Mutating an antibody against a HIRAN domain-containing protein

The surface this antibody covers is a short stretch of helix, the loops on either side of it, and a neighbouring loop and strand. It belongs to the target, a HIRAN domain-containing protein from Chromatiaceae. All structures here, and all verdicts on whether binding rises, falls or holds, are computed rather than measured.

Target sequence: MSHPQRPAASVHEPCLDEAIIGRHLVIQRSRLAGFRHHEAPALLPALRAGSHLTLTAERDNPHDDDAVAIHWQGHMLGYLPRGENLVVARLLARQRRLSARIRRLVPDAEHNQRLQIEVLMH

Starting antibody Fv: VH: QVQLQQSGAELVRPGTSVKVSCKASGYSITDAVMQWIKQRPGQGLEWIGVIYAGNDYIDYNANFKGKATLTADKSSSIVYMQLSSLTSDDSAVYFCARFDFREISAIDYWGQGTTLTVSS VL: DVVMTQTPLSLPVSLGDQASISCSSSQSFVYSNGNISIHWYLQKPGQSPKLLIYKLSNRFSGVPDRFSGSGSGTYFTLKISRVEAEDLGVYFCSQQKEYPFTFGGGTKLEIK

Backbone model:
């Protein structure tokens, strides 16, 4: 079995897995808490994988000082889970530019499992 | 201006099918979600189902699964509802209605309605 | 499904009267951001419904300020401060927080 000397086709083009195009890094994947308590159920038809989401720290939240709210086009969808919000809350407090997007949508799942998101750092 | 223009009234026999059209103008049908709603004479409003052409999303009220079929033609901006195996209980006015998820988060505009009469 | 119950079924008025229409829900509407997906529609004879009030208390474009909406929890009210002839018809409340969207049974506003 001869060795496969395949020339790495090192085309001097940007890498095609440019999930970093726009200078971002996926730092976290989470499901949402509180999905059923907001506008999100009525918006489900308009949500899809890749939908852009925004993050807002809610330091005055009476239930969690590290609460991070998730919005789609200004509409509240829910929160990062309490056990998974600290890093993002601290990065937001340092004014790091973060965003999120829908990674997976399972319309038939229970509310807390319908949406998986990923958090992006720019 | 947002307008939803529905096809005209239908008089049909039991056991047949009918297809109602709803042509949207004044917005892109990928910017809002279309609802279908039934109103029997002197009665309330009953939600039939939803179609969103932007994501090819369709869902139905359980009472209308197997009765109603929703489709869309993005190029012509027309949404269709087909009703099958018609009975006298299907006689009603049927509305298409736009749900605006961007600002209002409510049904904001309705078609003029299509009257369906199922008569033996 | 969220059941919406309207009262009264018929509301006879004289022009210039104040009118009040009530709507209750089988599920409590409590929000973190102050939005309540309860809406009000008017259907005049021979016409399709028209949006009056969205998200509890916001008047839709072109709706006169004599229309106001309020409420919380499971109880919601539409008020018309001075009824005019153009206000006659059937009023519906609706919840549009979740599918299936549901409507109240309607209140006919009519001249006594």
């Amino acid at each position: 079995m001869s060795h496969p000397q395949r020339p790495a086709a090192s085309v001097h083009e940007p890498c095609l897995d440019e999930a970093i195009i726009g200078r971002h890094l996926v730092i976290q994947r989470s499901r949402l808490a509180g999905f059923r308590h907001h506008e999100a159920p009525a918006l489900l038809p308009a949500l899809r994988a890749g939908s852009h989401l925004t993050l807002t720290a809610e330091r005055d939240n009476p239930h969690d000082d590290d609460a991070v709210a998730i919005h789609w086009q200004g509409h509240m969808l829910g929160y990062l889970p309490r056990g998974e919000n600290l890093v993002v809350a601290r990065l937001l407090a340092r004014q790091r530019r973060l965003s999120a997007r829908i990674r997976r949508l399972v319309p038939d799942a229970e509310h807390n499992q319908r949406l998986q998101i990923e958090v992006l750092m720019h | 201006q947002v307008q939803l223009q529905q096809s005209g009234a239908e008089l049909v026999r039991p056991g047949t099918s009918v297809k109602v059209s709803c042509k949207a103008s004044g917005y892109s049908i990928t910017d809002a979600v279309m609802q279908w709603i039934k109103q029997r004479p002197g009665q309330g409003l009953e939600w039939i189902g939803v179609i969103y052409a932007g994501n090819d999303y369709i869902d139905y009220n359980a009472n209308f699964k197997g009765k109603a079929t929703l489709t869309a033609d993005k190029s012509s901006s027309i949404v269709y509802m087909q009703l099958s195996s018609l009975t006298s209980d299907d006689s009603a006015v049927y509305f298409c209605a736009r749900f605006d998820f961007r600002e209002i988060s409510a049904i904001d505009y309705w078609g003029q309605g299509t009257t369906l009469t199922v008569s033996s | 499904d969220v059941v919406m119950t309207q009262t009264p079924l018929s509301l006879p008025v004289s022009l210039g009267d104040q009118a009040s229409i009530s709507c209750s829900s089988s599920q409590s509407f409590v929000y973190s951001n102050g939005n309540i997906s309860i809406h009000w529609y008017l259907q005049k004879p021979g016409q399709s419904p028209k949006l009056l009030i969205y998200k509890l208390s916001n008047r839709f474009s072109g709706v006169p300020d004599r229309f106001s909406g309020s409420g919380s929890g499971t109880y919601f009210t539409l008020k018309i401060s001075r009824v005019e002839a153009e206000d006659l018809g059937v009023y519906f409340c609706s919840q549009q927080k979740e599918y299936p969207f549901t409507f109240g049974g309607g209140t006919k506003l009519e001249i006594k």

Numbering runs sequentially along each chain, not by an antibody scheme. At the outset, heavy-chain V33, Y52, N55 and Y57 gather around target P45, while light-chain CDR3 meets target P41 and A42. Each mutant is made from, and compared with, the best design so far, called the incumbent.

Is heavy-chain F99->W tolerated without loss of affinity?

Prediction: No, affinity is expected to fall. This CDR3 phenylalanine only grazes target A42 and L43, whereas tryptophan rests against both. The added contact does not explain the loss, though the larger ring may be awkward to accommodate. The starting design remains the incumbent.

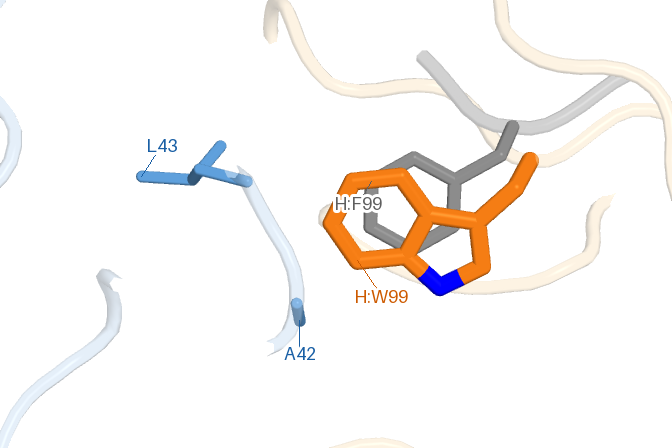
Heavy-chain F99->W, with the old side chain in gray, the new one in orange, and target A42 and L43 in blue. The close-ups each come from a single predicted structure, whose polar contacts are dashed; only those that persist from model to model count as bonds in the text.

Might heavy-chain G54->D make this antibody a weaker binder?

Prediction: Not weaker, just about equivalent in the model. The CDR2 glycine hardly reaches target R48, and aspartate forms a salt bridge with it. Heavy-chain S105 also gains a hydrogen bond to target E39, but heavy-chain N55 loses its bond to the target L47 backbone and its packing against R48. Gains and losses may cancel, and the mutation is not kept.

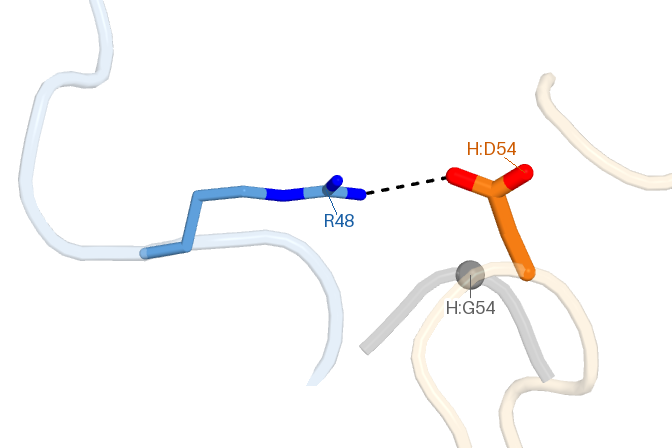
Heavy-chain G54->D beside target R48.

What happens to binding in the heavy-chain N55->V mutant?

Prediction: It likely drops sharply. This CDR2 asparagine hydrogen-bonds to the backbone of target P45, A46 and L47, and also to R48. Valine's side chain cannot make such bonds, a plausible cause, although the mutant cannot be placed reliably on the target. Asparagine stays.

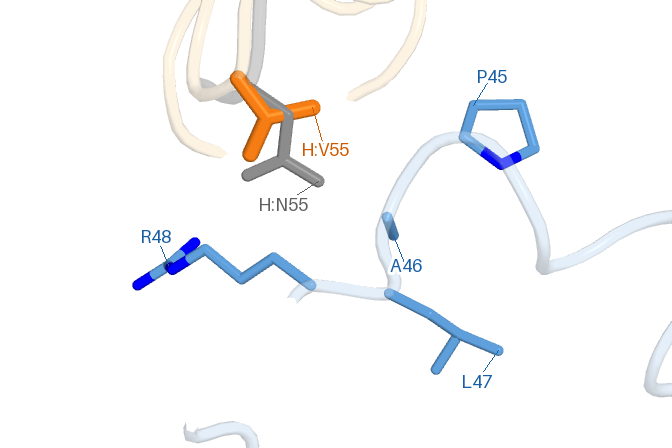
Heavy-chain N55->V laid onto the earlier pose, with target P45, A46, L47 and R48.

Does heavy-chain Y57->M compromise recognition of the target?

Prediction: Yes, modelled recognition is badly compromised. The CDR2 tyrosine lies against target P45, and aromatic rings generally pair well with proline. With methionine no trustworthy arrangement emerges, suggesting that a flexible hydrophobic chain cannot supply what tyrosine does. The mutation is dropped.

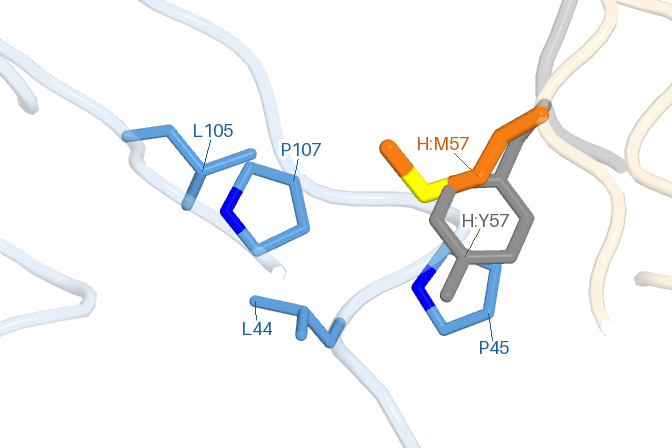
Heavy-chain Y57->M with target L44, P45, L105 and P107.

Can the antibody take heavy-chain Y52->D without losing affinity?

Prediction: No, computed affinity is lower. This tyrosine, also in CDR2, covers target P45 and A46 in the helix. A short, charged aspartate probably suits that nonpolar patch poorly, though how the mutant would sit is uncertain. The incumbent stands.

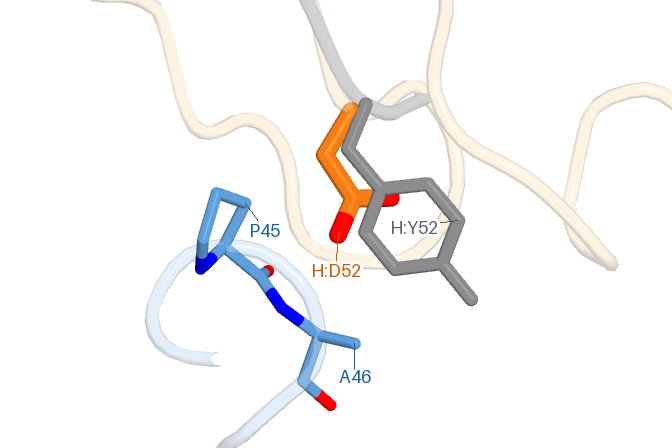
Heavy-chain Y52->D laid onto the earlier pose, with target P45 and A46.

Would heavy-chain V33->I make for a weaker binder?

Prediction: Not weaker; it is predicted to be stronger, in fact. Both side chains at this CDR1 position touch target P45, with isoleucine offering one more carbon. Elsewhere, light-chain Y31 settles against target H37 and H38, while light-chain F101 leaves target A42. The extra bulk may adjust the fit favorably. This mutant becomes the incumbent.

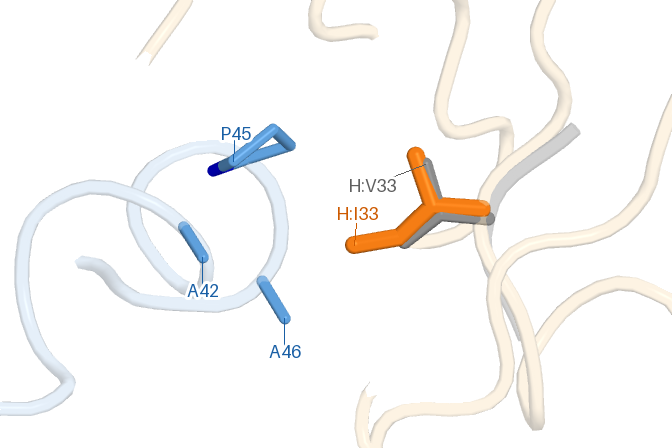
Heavy-chain V33->I with target A42, P45 and A46.

What becomes of binding with heavy-chain S105->E?

Prediction: It likely goes up. The CDR3 serine hydrogen-bonds to target E39; glutamate instead lies along target L43 and hydrogen-bonds to Q73 and H75. Its length seems to let it serve both a nonpolar neighbour and polar partners.

The antibody shifts as well. Heavy-chain F99 meets target L43, heavy-chain F101 gains a backbone hydrogen bond to target Q73, and light-chain Y31 meets target A40. In exchange, heavy-chain I33 leaves target P45, and heavy-chain N55 gives up its bonds to the target A46 and L47 backbone. The new incumbent carries both heavy-chain V33->I and S105->E.

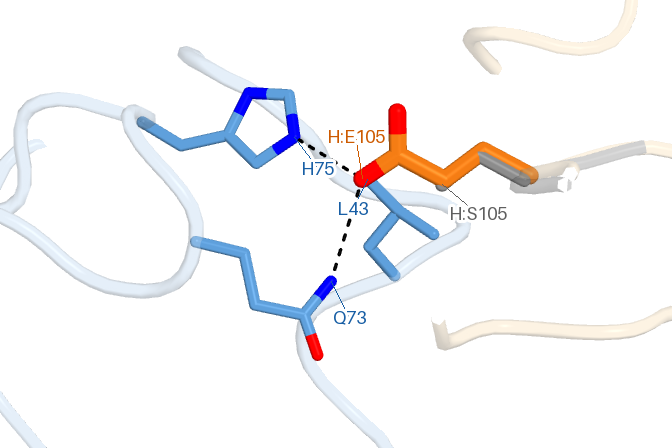
Heavy-chain S105->E with target L43, Q73 and H75, the old binder laid onto the new pose.

Does heavy-chain G54->N impair recognition of the target?

Prediction: Yes, recognition is expected to suffer greatly. Glycine now has no steady contact with the target, and asparagine only brushes target R48, while light-chain Y31 gains contact with target E39. These contacts do not account for the drop; perhaps the loop needs glycine's backbone freedom in this pose. Glycine is retained.

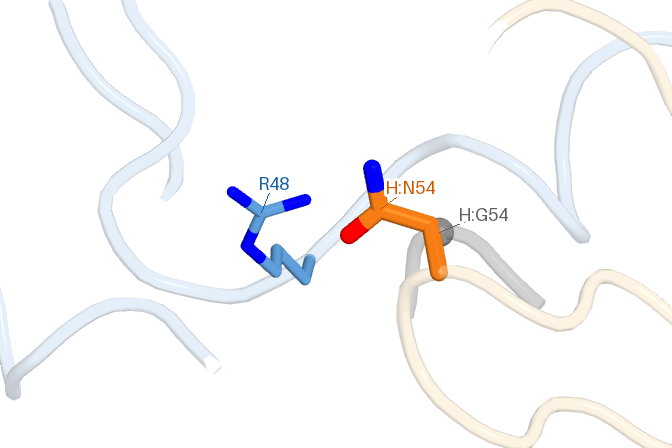
Heavy-chain G54->N near target R48, the old binder laid onto the new pose.

Is light-chain Y31->F tolerated with affinity intact?

Prediction: No, the computed loss is large. This CDR1 tyrosine nestles against target A40, L43 and H75, whereas phenylalanine sits on H37 and H38. The pose shifts, restoring earlier contacts around the target helix but costing heavy-chain CDR3 contacts with target L43 and Q73. The hydroxyl may help position the ring, although no hydrogen bond from it is evident. The incumbent holds.

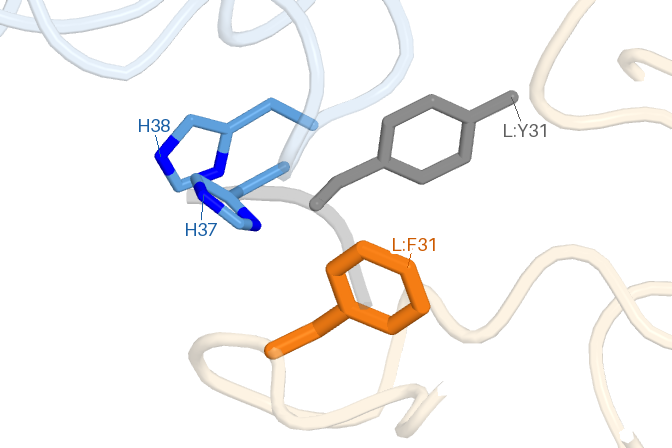
Light-chain Y31->F with target H37 and H38, the old binder laid onto the new pose.

Could heavy-chain Y52->L leave the antibody a weaker binder?

Prediction: Yes, a far weaker one in the model. Leucine still covers target P45 and A46 but cannot make the hydrogen bond that tyrosine now forms with target R48. The antibody shifts, and although heavy-chain N55 picks up a bond to that arginine, heavy-chain F99 and E105 no longer lean on target L43. Nonpolar contact alone appears insufficient, and tyrosine stays.

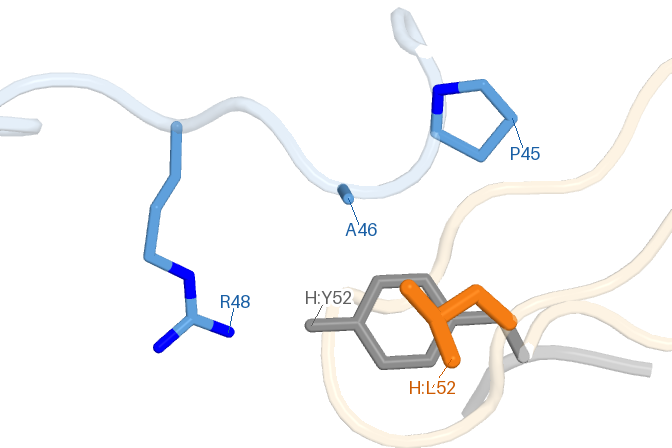
Heavy-chain Y52->L with target P45, A46 and R48.

What happens to binding in the light-chain K97->N mutant?

Prediction: It likely falls steeply. This CDR3 lysine shares a backbone-to-backbone hydrogen bond with target A42. Asparagine could in principle keep that bond, yet the mutant finds no dependable placement, so the contact leaves the loss unexplained. The mutation is set aside.

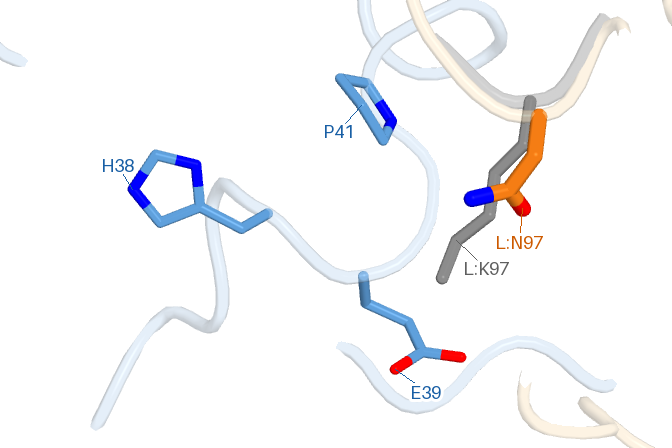
Light-chain K97->N laid onto the earlier pose, with target H38, E39 and P41.

Does heavy-chain G54->D, made on the present incumbent, compromise recognition?

Prediction: Yes, modelled recognition is severely compromised. Aspartate again forms a salt bridge with target R48, where glycine has no lasting contact. But the pose shifts: heavy-chain F101 moves onto target L43 and W72 and loses its bond to Q73, while heavy-chain F99 and E105 lose their packing against target L43. A mutation that is neutral in the starting design seems to conflict with the newer arrangement, and it is discarded.

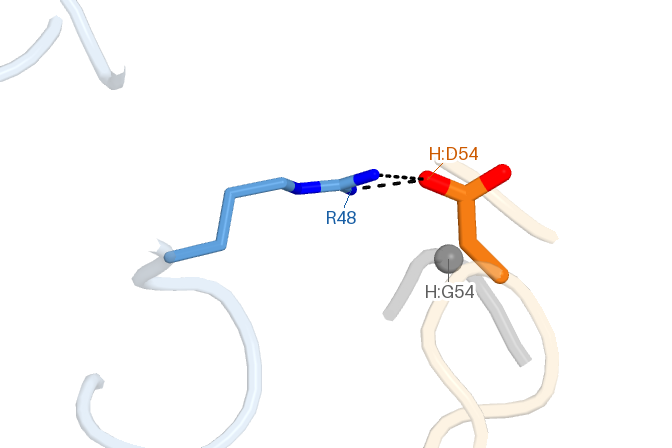
Heavy-chain G54->D with target R48, the old binder laid onto the new pose.

Is affinity preserved with light-chain K97->Q?

Prediction: No, much of the predicted affinity is lost. Glutamine keeps the backbone hydrogen bond with target A42, so the contacts offer no explanation. Since both neutral amides fare poorly, lysine's positive charge or reach may matter. Lysine remains.

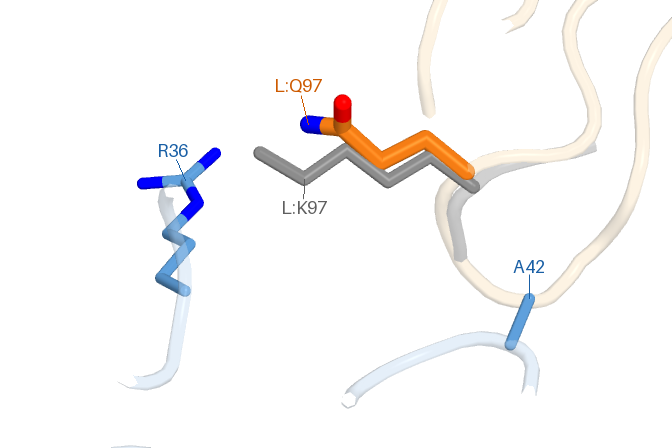
Light-chain K97->Q with target R36 and A42, the old binder laid onto the new pose.

Might heavy-chain N55->I weaken this binder?

Prediction: Yes, it is expected to be much weaker. Asparagine hydrogen-bonds to the target P45 backbone, while isoleucine ends up against target E39, L43 and H75 in a different pose altogether. As with valine, losing the polar side chain probably removes an anchor at the helix. The incumbent is unchanged.

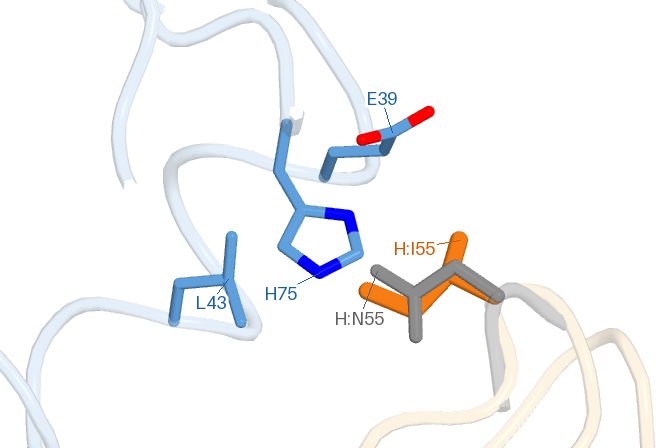
Heavy-chain N55->I with target E39, L43 and H75, the old binder laid onto the new pose.

How does binding respond to heavy-chain Y52->D on the present incumbent?

Prediction: It likely goes down a long way. Tyrosine covers target P45 and A46 and bonds to R48, and the aspartate mutant again yields no convincing complex. Any attraction to the arginine apparently cannot make up for the missing ring. Tyrosine is kept.

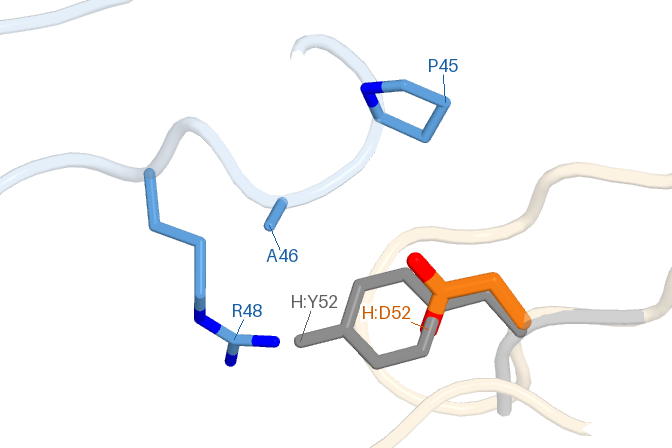
Heavy-chain Y52->D laid onto the earlier pose, with target P45, A46 and R48.

Does recognition of the target suffer with heavy-chain Y57->F?

Prediction: Yes, computed recognition suffers heavily. Phenylalanine keeps tyrosine's contact with target P45 and adds one with P107, so packing does not explain the result. Methionine and phenylalanine both lack the hydroxyl, hinting at a role for it. The mutation is not adopted.

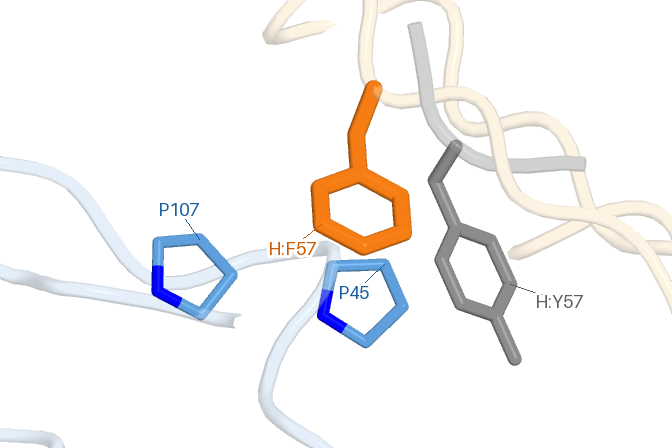
Heavy-chain Y57->F with target P45 and P107.

The best design overall carries heavy-chain V33->I and S105->E, and is predicted to bind far better than the starting antibody, with a confidently modelled interface.

Final sequence: VH: QVQLQQSGAELVRPGTSVKVSCKASGYSITDAIMQWIKQRPGQGLEWIGVIYAGNDYIDYNANFKGKATLTADKSSSIVYMQLSSLTSDDSAVYFCARFDFREIEAIDYWGQGTTLTVSS VL: DVVMTQTPLSLPVSLGDQASISCSSSQSFVYSNGNISIHWYLQKPGQSPKLLIYKLSNRFSGVPDRFSGSGSGTYFTLKISRVEAEDLGVYFCSQQKEYPFTFGGGTKLEIK

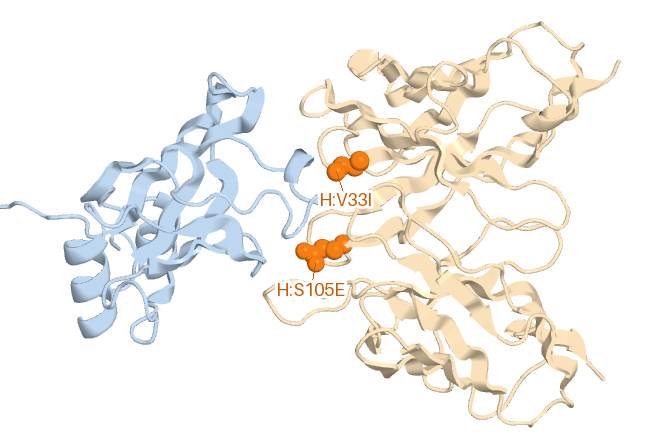
The whole final complex, with the target in pale blue, the antibody in pale orange, and heavy-chain I33 and E105 as orange spheres.

What does this target want from a binder? At target P45, A46 and R48, the predictions favor heavy-chain Y52 and Y57 against the helix, with the amide of heavy-chain N55 bonding to its backbone and glycine at heavy-chain 54. Isoleucine is favored over valine at heavy-chain 33, though it no longer rests on target P45 in the final pose.

Around target L43, Q73 and H75, they favor the long, hydrogen-bonding heavy-chain E105, supported by heavy-chain F99 and F101 and light-chain Y31. Beside target A42, they favor lysine at light-chain 97.

The predictions argue against replacing these tyrosines, even with phenylalanine where that is tried, and against branched nonpolar residues at heavy-chain 55, neutral amides at light-chain 97 and, in the starting design, tryptophan at heavy-chain 99. They also disfavor gaining a salt bridge to target R48 when it comes with a loss of heavy-chain CDR3 contacts at target L43 and Q73.